Target, a lipoprotein from Pseudomonadota: MKTFAFLAIVVGTSLASCTSGQTKGPIYSGEYFYNFENAIFTPDDKEEDWCLSGLSMQKAELPAKDASGPWGTSHVLVRGKLGPRGSFGGLGRCKHVLAVTEIIEITNMRGQGE

Starting binder, a nanobody: QVQLQESGGGLVQAGGSLRLSCAASGSLSSFDKVGWYRQAPGKQRELVAVIYNGKIIYADSVKGRFTISRDNAKNTVYLQMDSLRPEDTAVYYCNARDKEFPSLFYWGQGTQVTVSS

Folding the sequences together gives this model.
Amino acid sequence: MKTFAFLAIVVGTSLASCTSGQTKGPIYSGEYFYNFENAIFTPDDKEEDWCLSGLSMQKAELPAKDASGPWGTSHVLVRGKLGPRGSFGGLGRCKHVLAVTEIIEITNMRGQGE
Amino acid sequence: QVQLQESGGGLVQAGGSLRLSCAASGSLSSFDKVGWYRQAPGKQRELVAVIYNGKIIYADSVKGRFTISRDNAKNTVYLQMDSLRPEDTAVYYCNARDKEFPSLFYWGQGTQVTVSS
Repeated sequence: MKTFAFLAIVVGTSLASCTSGQTKGPIYSGEYFYNFENAIFTPDDKEEDWCLSGLSMQKAELPAKDASGPWGTSHVLVRGKLGPRGSFGGLGRCKHVLAVTEIIEITNMRGQGE
Repeated sequence: QVQLQESGGGLVQAGGSLRLSCAASGSLSSFDKVGWYRQAPGKQRELVAVIYNGKIIYADSVKGRFTISRDNAKNTVYLQMDSLRPEDTAVYYCNARDKEFPSLFYWGQGTQVTVSS
């Protein structure tokens, strides 16, 4: 947790650590697809797939509940570091690995076949 | 790199039982999803049972007959299969997803289960 003193003195008061709200890397938006053998990110502005590392993506997945299983899609806004272009994942499907550091927003969570 | 190895498959008569084991070469705590899948000849691989985020899901075709469990001390996931039917004949695979690398999945080599009438 990064902190810095500020004349927001208003705070100097509580003497609590202030978390710096800084940009720690680029933000990406795209579709997150997952099933029993895939976890794939497709950026909104590209026609290619990226693999994901860094953080668990459980928050962007539907809770386990029934025979529809733990798979589906969601739209995510994530912060991360994009690795160099290459061939990753099963059958070389992914063109990059995006090392996610933060999941900013999750919307449109849907199960497979919906 | 983690390895998964299934055991406990074999030939059994309909109505019988088998218990499959999936031994992991590392700690089960490194996974956020572990489960069993199966593939019958000429069919696509399908979910049998999965433990995900403390919840358990079964395919409708096995619910009430199969039980998934895990033993963290032994780093092993189990599938207890009761009231077996010929339709359960398949290669059964153990699968796990890495907690800190969501796109990294581990698969065992599979174990054959054959249910004769």

The site is made of strands and loops. The binder's CDR3 lies along target residues 36–39 and 51–57, CDR1 and CDR2 meet the loop from Q58 to P70, and the framework touches target F36. Numbering runs sequentially along each chain, without an antibody scheme. All structures and changes in binding here are computed predictions, not measurements.

## Position 102

Does P to I at position 102 preserve, improve or reduce binding? Predicted binding is greatly reduced. The CDR3 proline nestles against target L52, S53, L55, S56 and M57, whereas the variant cannot be placed reliably. The ring probably holds the loop in a shape that fits this stretch.

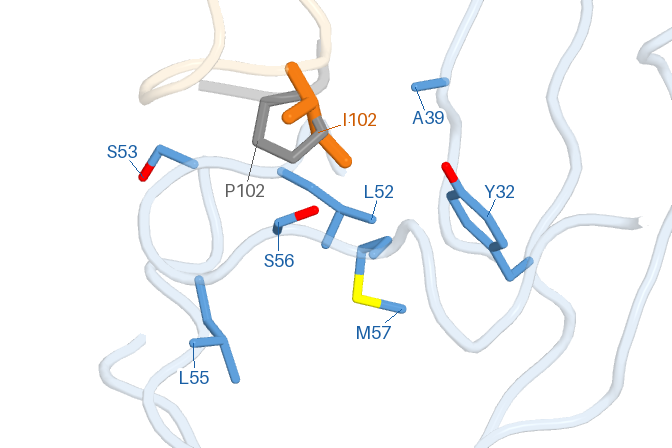
P to I at position 102 near target L52, L55 and M57, with the old side chain gray, the new one orange and target residues blue. Dashes in these pictures mark polar contacts in a single prediction; some don't hold up in repeat predictions, and the text doesn't count them.

## Positions 55 and 97

With K to A at position 55 and R to K at position 97, does the variant retain, exceed or fall short of the starting design's binding? It is predicted to fall far short. Binder K55 only grazes target A64, while R97 forms a salt bridge with target E61. No dependable complex emerges. Lysine's shorter reach may matter, but the changes are not separated.

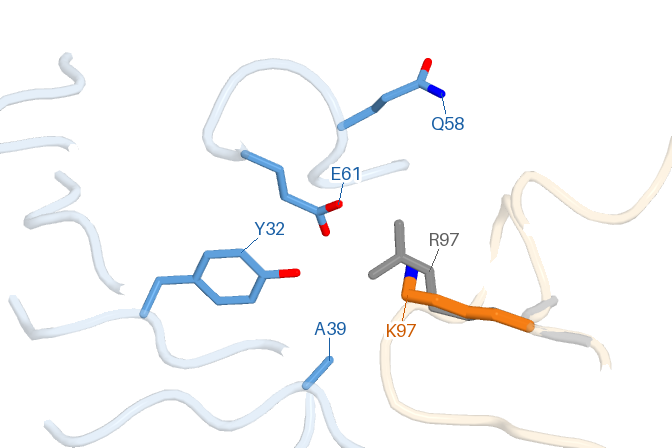
R to K at position 97, near target Q58 and E61.

## Positions 32 and 103

What do D to G at position 32 and S to A at position 103 do to the interaction? They loosen it sharply in the prediction, leaving its geometry uncertain. Binder D32 hydrogen-bonds to target Q58, and S103 to the backbone of target A39 and L52. Neither replacement has a side chain able to do this.

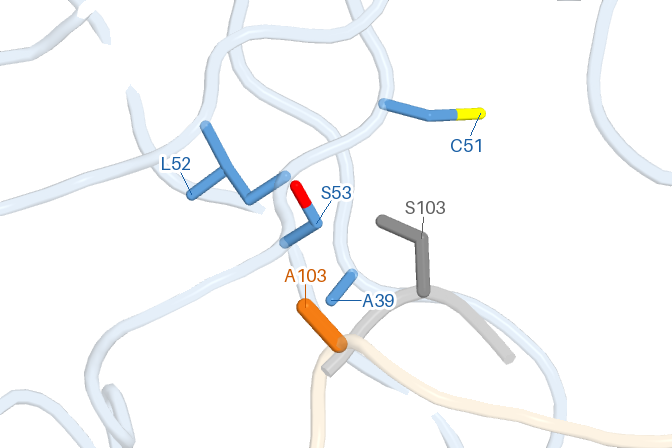
S to A at position 103, near target A39, C51 and L52.

## Positions 33 and 53

Is complex formation favoured by K to P at position 33 with N to G at position 53? It is predicted to be strongly disfavoured, with no clear bound arrangement. Both original residues merely brush the target, so contacts do not explain this. Proline and glycine may alter the shapes of CDR1 and CDR2.

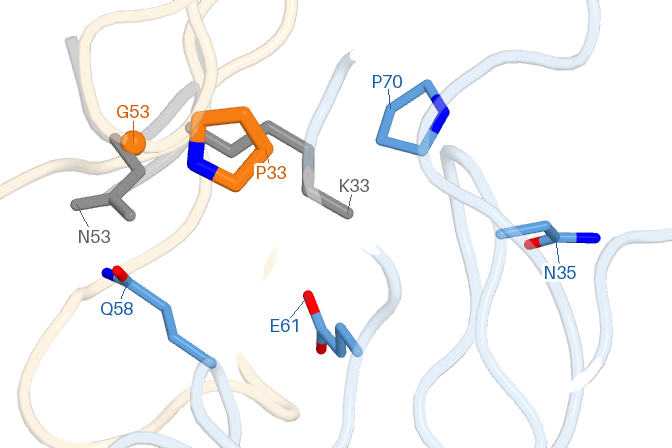
K to P at position 33 and N to G at position 53, laid onto the earlier pose near target N35 and Q58.

## Position 103

Is binding preserved after S to L at position 103? No, computed binding drops steeply, and the binder finds no convincing placement. Leucine lacks the hydroxyl that bonds to the target backbone at A39 and L52, and may also crowd this spot.

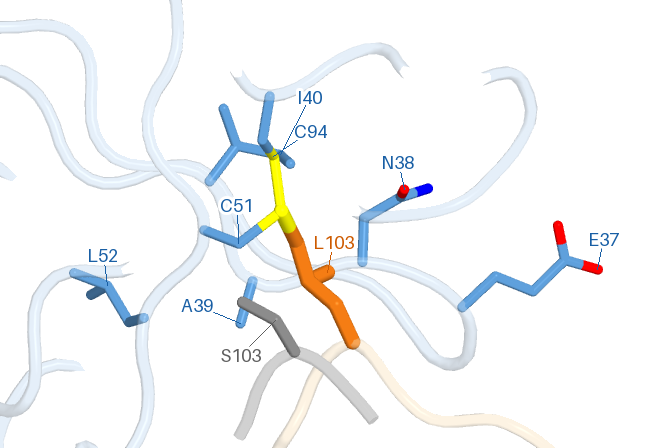
S to L at position 103, near target A39, C51 and L52.

## Positions 103 and 105

Does a variant with S to A at position 103 and F to V at position 105 match the starting design? Its predicted binding falls far short, and its position is unresolved. Besides the serine hydroxyl, it gives up an aromatic ring that rests on target F36, E37 and N38. Valine's own effect is unknown.

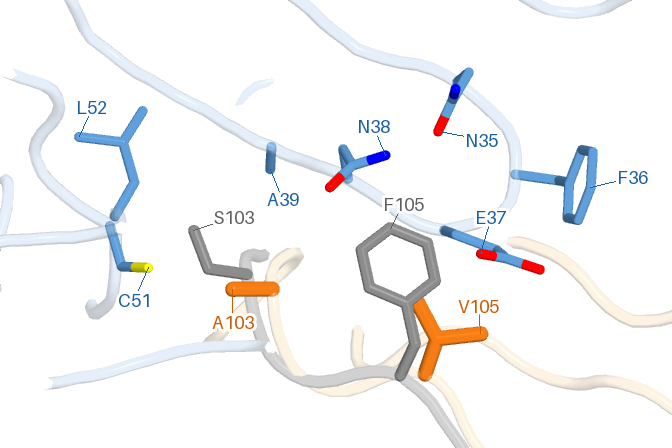
S to A at position 103 and F to V at position 105, near target F36, A39 and L52.

## Position 103 alone

What does S to A at position 103 do by itself? It greatly loosens the modelled interaction, leaving no trustworthy fit. Only the hydroxyl is removed, which suggests that its bonds to target A39 and L52 anchor CDR3. This loss could suffice to explain both earlier pairs containing it.

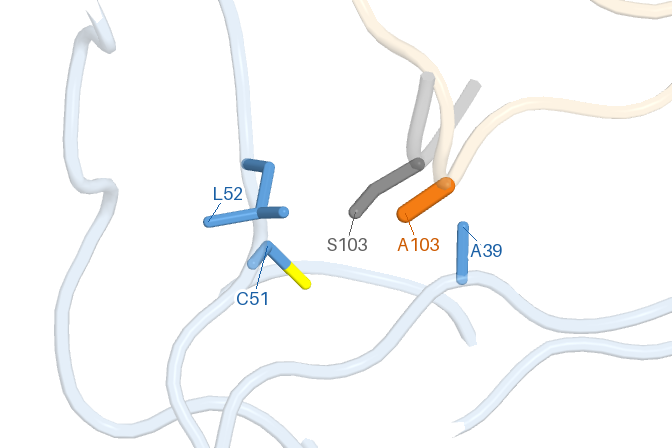
S to A at position 103, beside target A39, C51 and L52.

## Position 33

Does K to R at position 33 favour or disfavour the complex? It favours it in the prediction, and this variant becomes the current lead. Lysine only skims target N35, E61 and P70, while arginine hydrogen-bonds to the N35 backbone, perhaps through its longer reach. Binder K99 also gains a backbone bond with target S56.

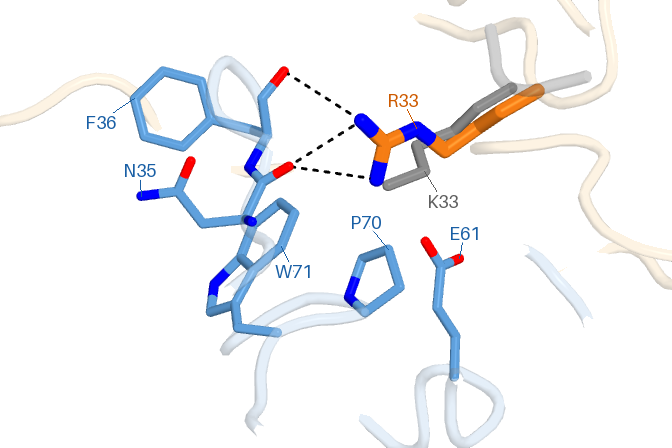
K to R at position 33, near target N35, E61 and P70.

## Positions 100 and 101

Is binding improved or reduced by E to D at position 100 with F to N at position 101? Predicted binding is reduced. The new residues add hydrogen bonds to the backbone of target L55 and G54, but position 101 loses its packing against target L52, and binder D32 and K99 lose their bonds to target S56. The added polar contacts apparently do not compensate.

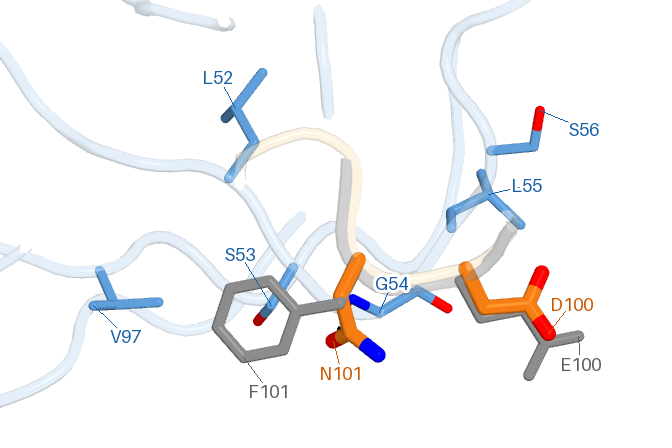
E to D at position 100 and F to N at position 101, along target L52 to S56.

## Positions 33 and 52

With R to G at position 33 and Y to W at position 52, does binding exceed that of the current lead? It is predicted to, and both changes are carried forward. Glycine gives up the bond to target N35. Tyrosine's contacts with target Q58, E61 and P70 give way to tryptophan lying against target F36, which binder V50 now also touches. Hydrophobic packing may outweigh the lost bonds, though neither change can be credited alone.

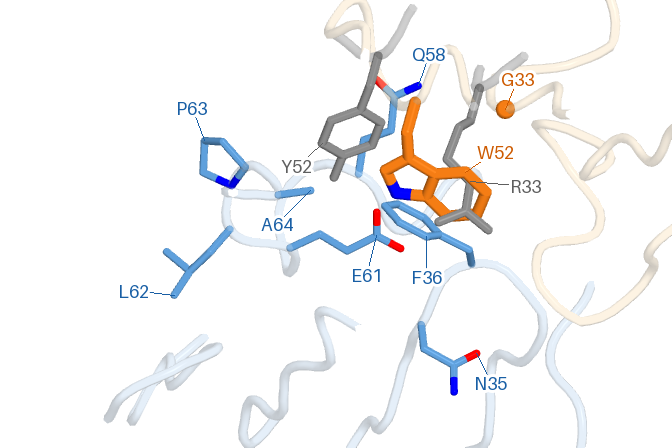
R to G at position 33 and Y to W at position 52, near target N35, F36 and E61.

## Position 33 beside W52

What does G to K at position 33 do to the interaction? It loosens it greatly, by prediction. Glycine has no stable contact, whereas lysine bonds to the target N35 backbone, and binder W52 gains a bond to target E61. Binder V50 loses its contact with target F36, but these mixed shifts do not clearly explain so large a drop.

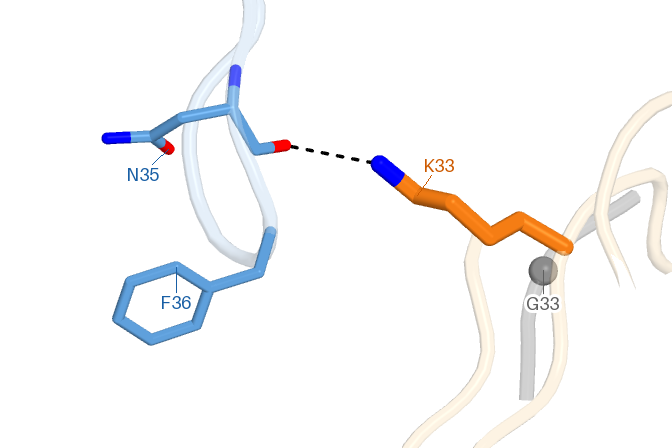
G to K at position 33, near target N35 and F36.

## Positions 50 and 101

Is the complex favoured by V to L at position 50 with F to P at position 101? It is computed to be heavily disfavoured, with no reliable structure. In the current lead, V50 touches target F36, and F101 covers target L52, S53 and V97. Proline may remove that cover and distort CDR3, while leucine may be too bulky.

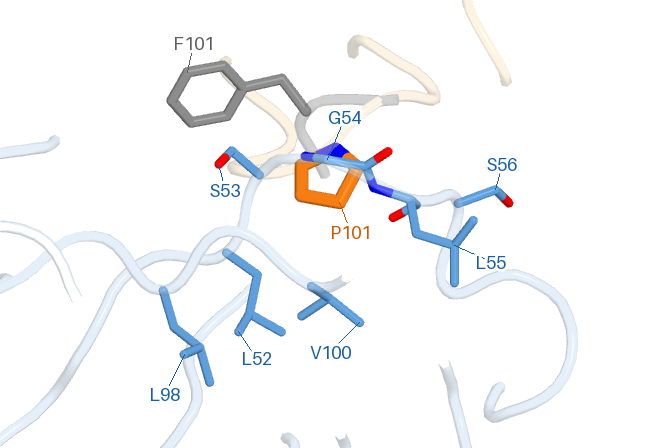
F to P at position 101, laid onto the earlier pose near target L52 and S53.

## Position 97

Is binding preserved following R to S at position 97? No, predicted binding is much reduced, and the binder's placement becomes uncertain. Short, neutral serine cannot replace arginine's salt bridge with target E61, so that charge pair appears central.

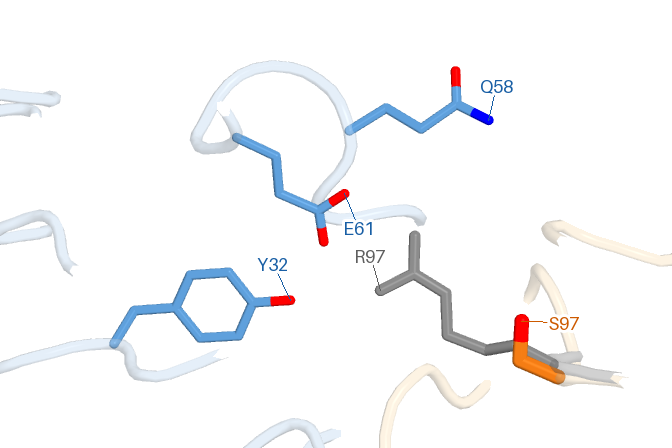
R to S at position 97, laid onto the earlier pose near target Y32, Q58 and E61.

## Positions 53 and 103

Does N to D at position 53 with S to A at position 103 retain the current lead's binding? The prediction falls far short and yields no settled complex. Binder N53 now hydrogen-bonds to target Q58 and E61, and aspartate might repel the latter. However, the alanine was already very costly alone.

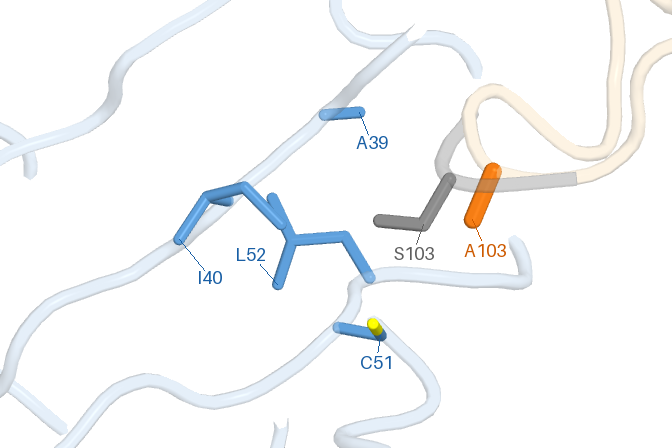
S to A at position 103, near target A39, I40, C51 and L52.

## Positions 33 and 55

What do G to K at position 33 and K to G at position 55 do to the interaction? They tighten it in the prediction, making this variant the current lead. The binder shifts, and K33 bonds to the backbone of target N35 and P70. Position 55 gives up its hydrogen bond to target A64 and now only grazes it. Since K33 alone fared badly in the same background, G55 makes the difference, possibly by letting CDR2 settle differently against the target loop.

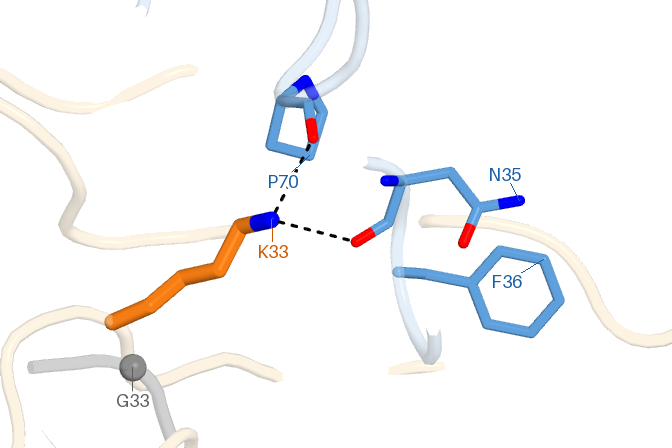
G to K at position 33, near target N35, F36 and P70.

## Position 53

Is complex formation favoured or disfavoured by N to T at position 53? It is predicted to be disfavoured, so the current lead stands. Asparagine bonds to the backbone of target Q58, E61, L62 and A64, while threonine bonds only to Q58. Binder K33 also trades its bonds to the target backbone for a salt bridge with E61. Branched threonine seems unable to reproduce the amide's network.

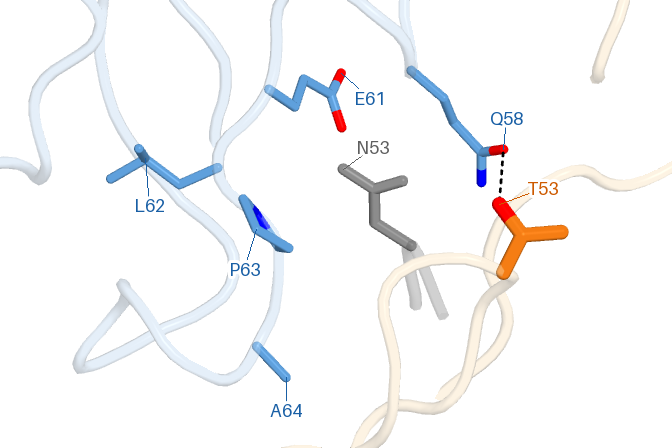
N to T at position 53, near target Q58, E61, L62 and A64.

## What the predictions favour

The best design overall is: QVQLQESGGGLVQAGGSLRLSCAASGSLSSFDKVGWYRQAPGKQRELVAVIWNGGIIYADSVKGRFTISRDNAKNTVYLQMDSLRPEDTAVYYCNARDKEFPSLFYWGQGTQVTVSS

It differs from the start by Y to W at position 52 and K to G at position 55, and is predicted to bind far better, with a confidently modelled interface.

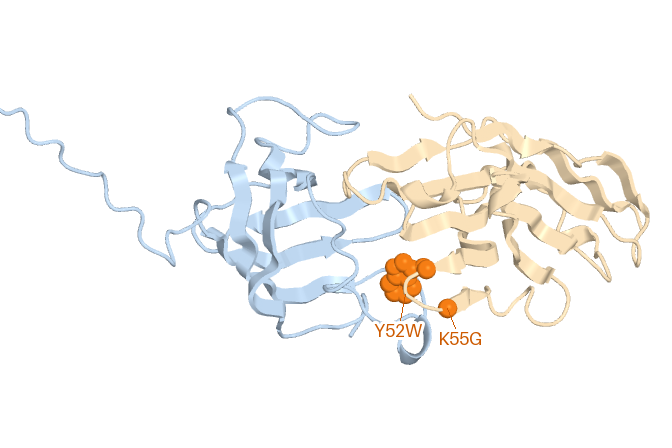
The final complex, with the target pale blue, the binder pale orange and side chains that differ from the start as orange spheres.

In CDR3, the predictions favour arginine at 97 to pair with target E61, proline at 102 to fit the stretch from L52 to M57, and a small hydroxyl-bearing serine at 103 to bond to the target backbone. Aromatic F101 covers target L52, while binder Y37, F105 and W107 gather around target F36, though none of these is tested alone.

Against the target loop from Q58 to P70, they favour a combination: a broad tryptophan at 52, a hydrogen-bonding asparagine at 53, glycine at 55 and lysine at 33. The preference at 33 depends on CDR2, so these positions are best judged together. The predictions argue against replacing R97, P102, S103 or N53, and against combining K33 with W52 while K55 remains.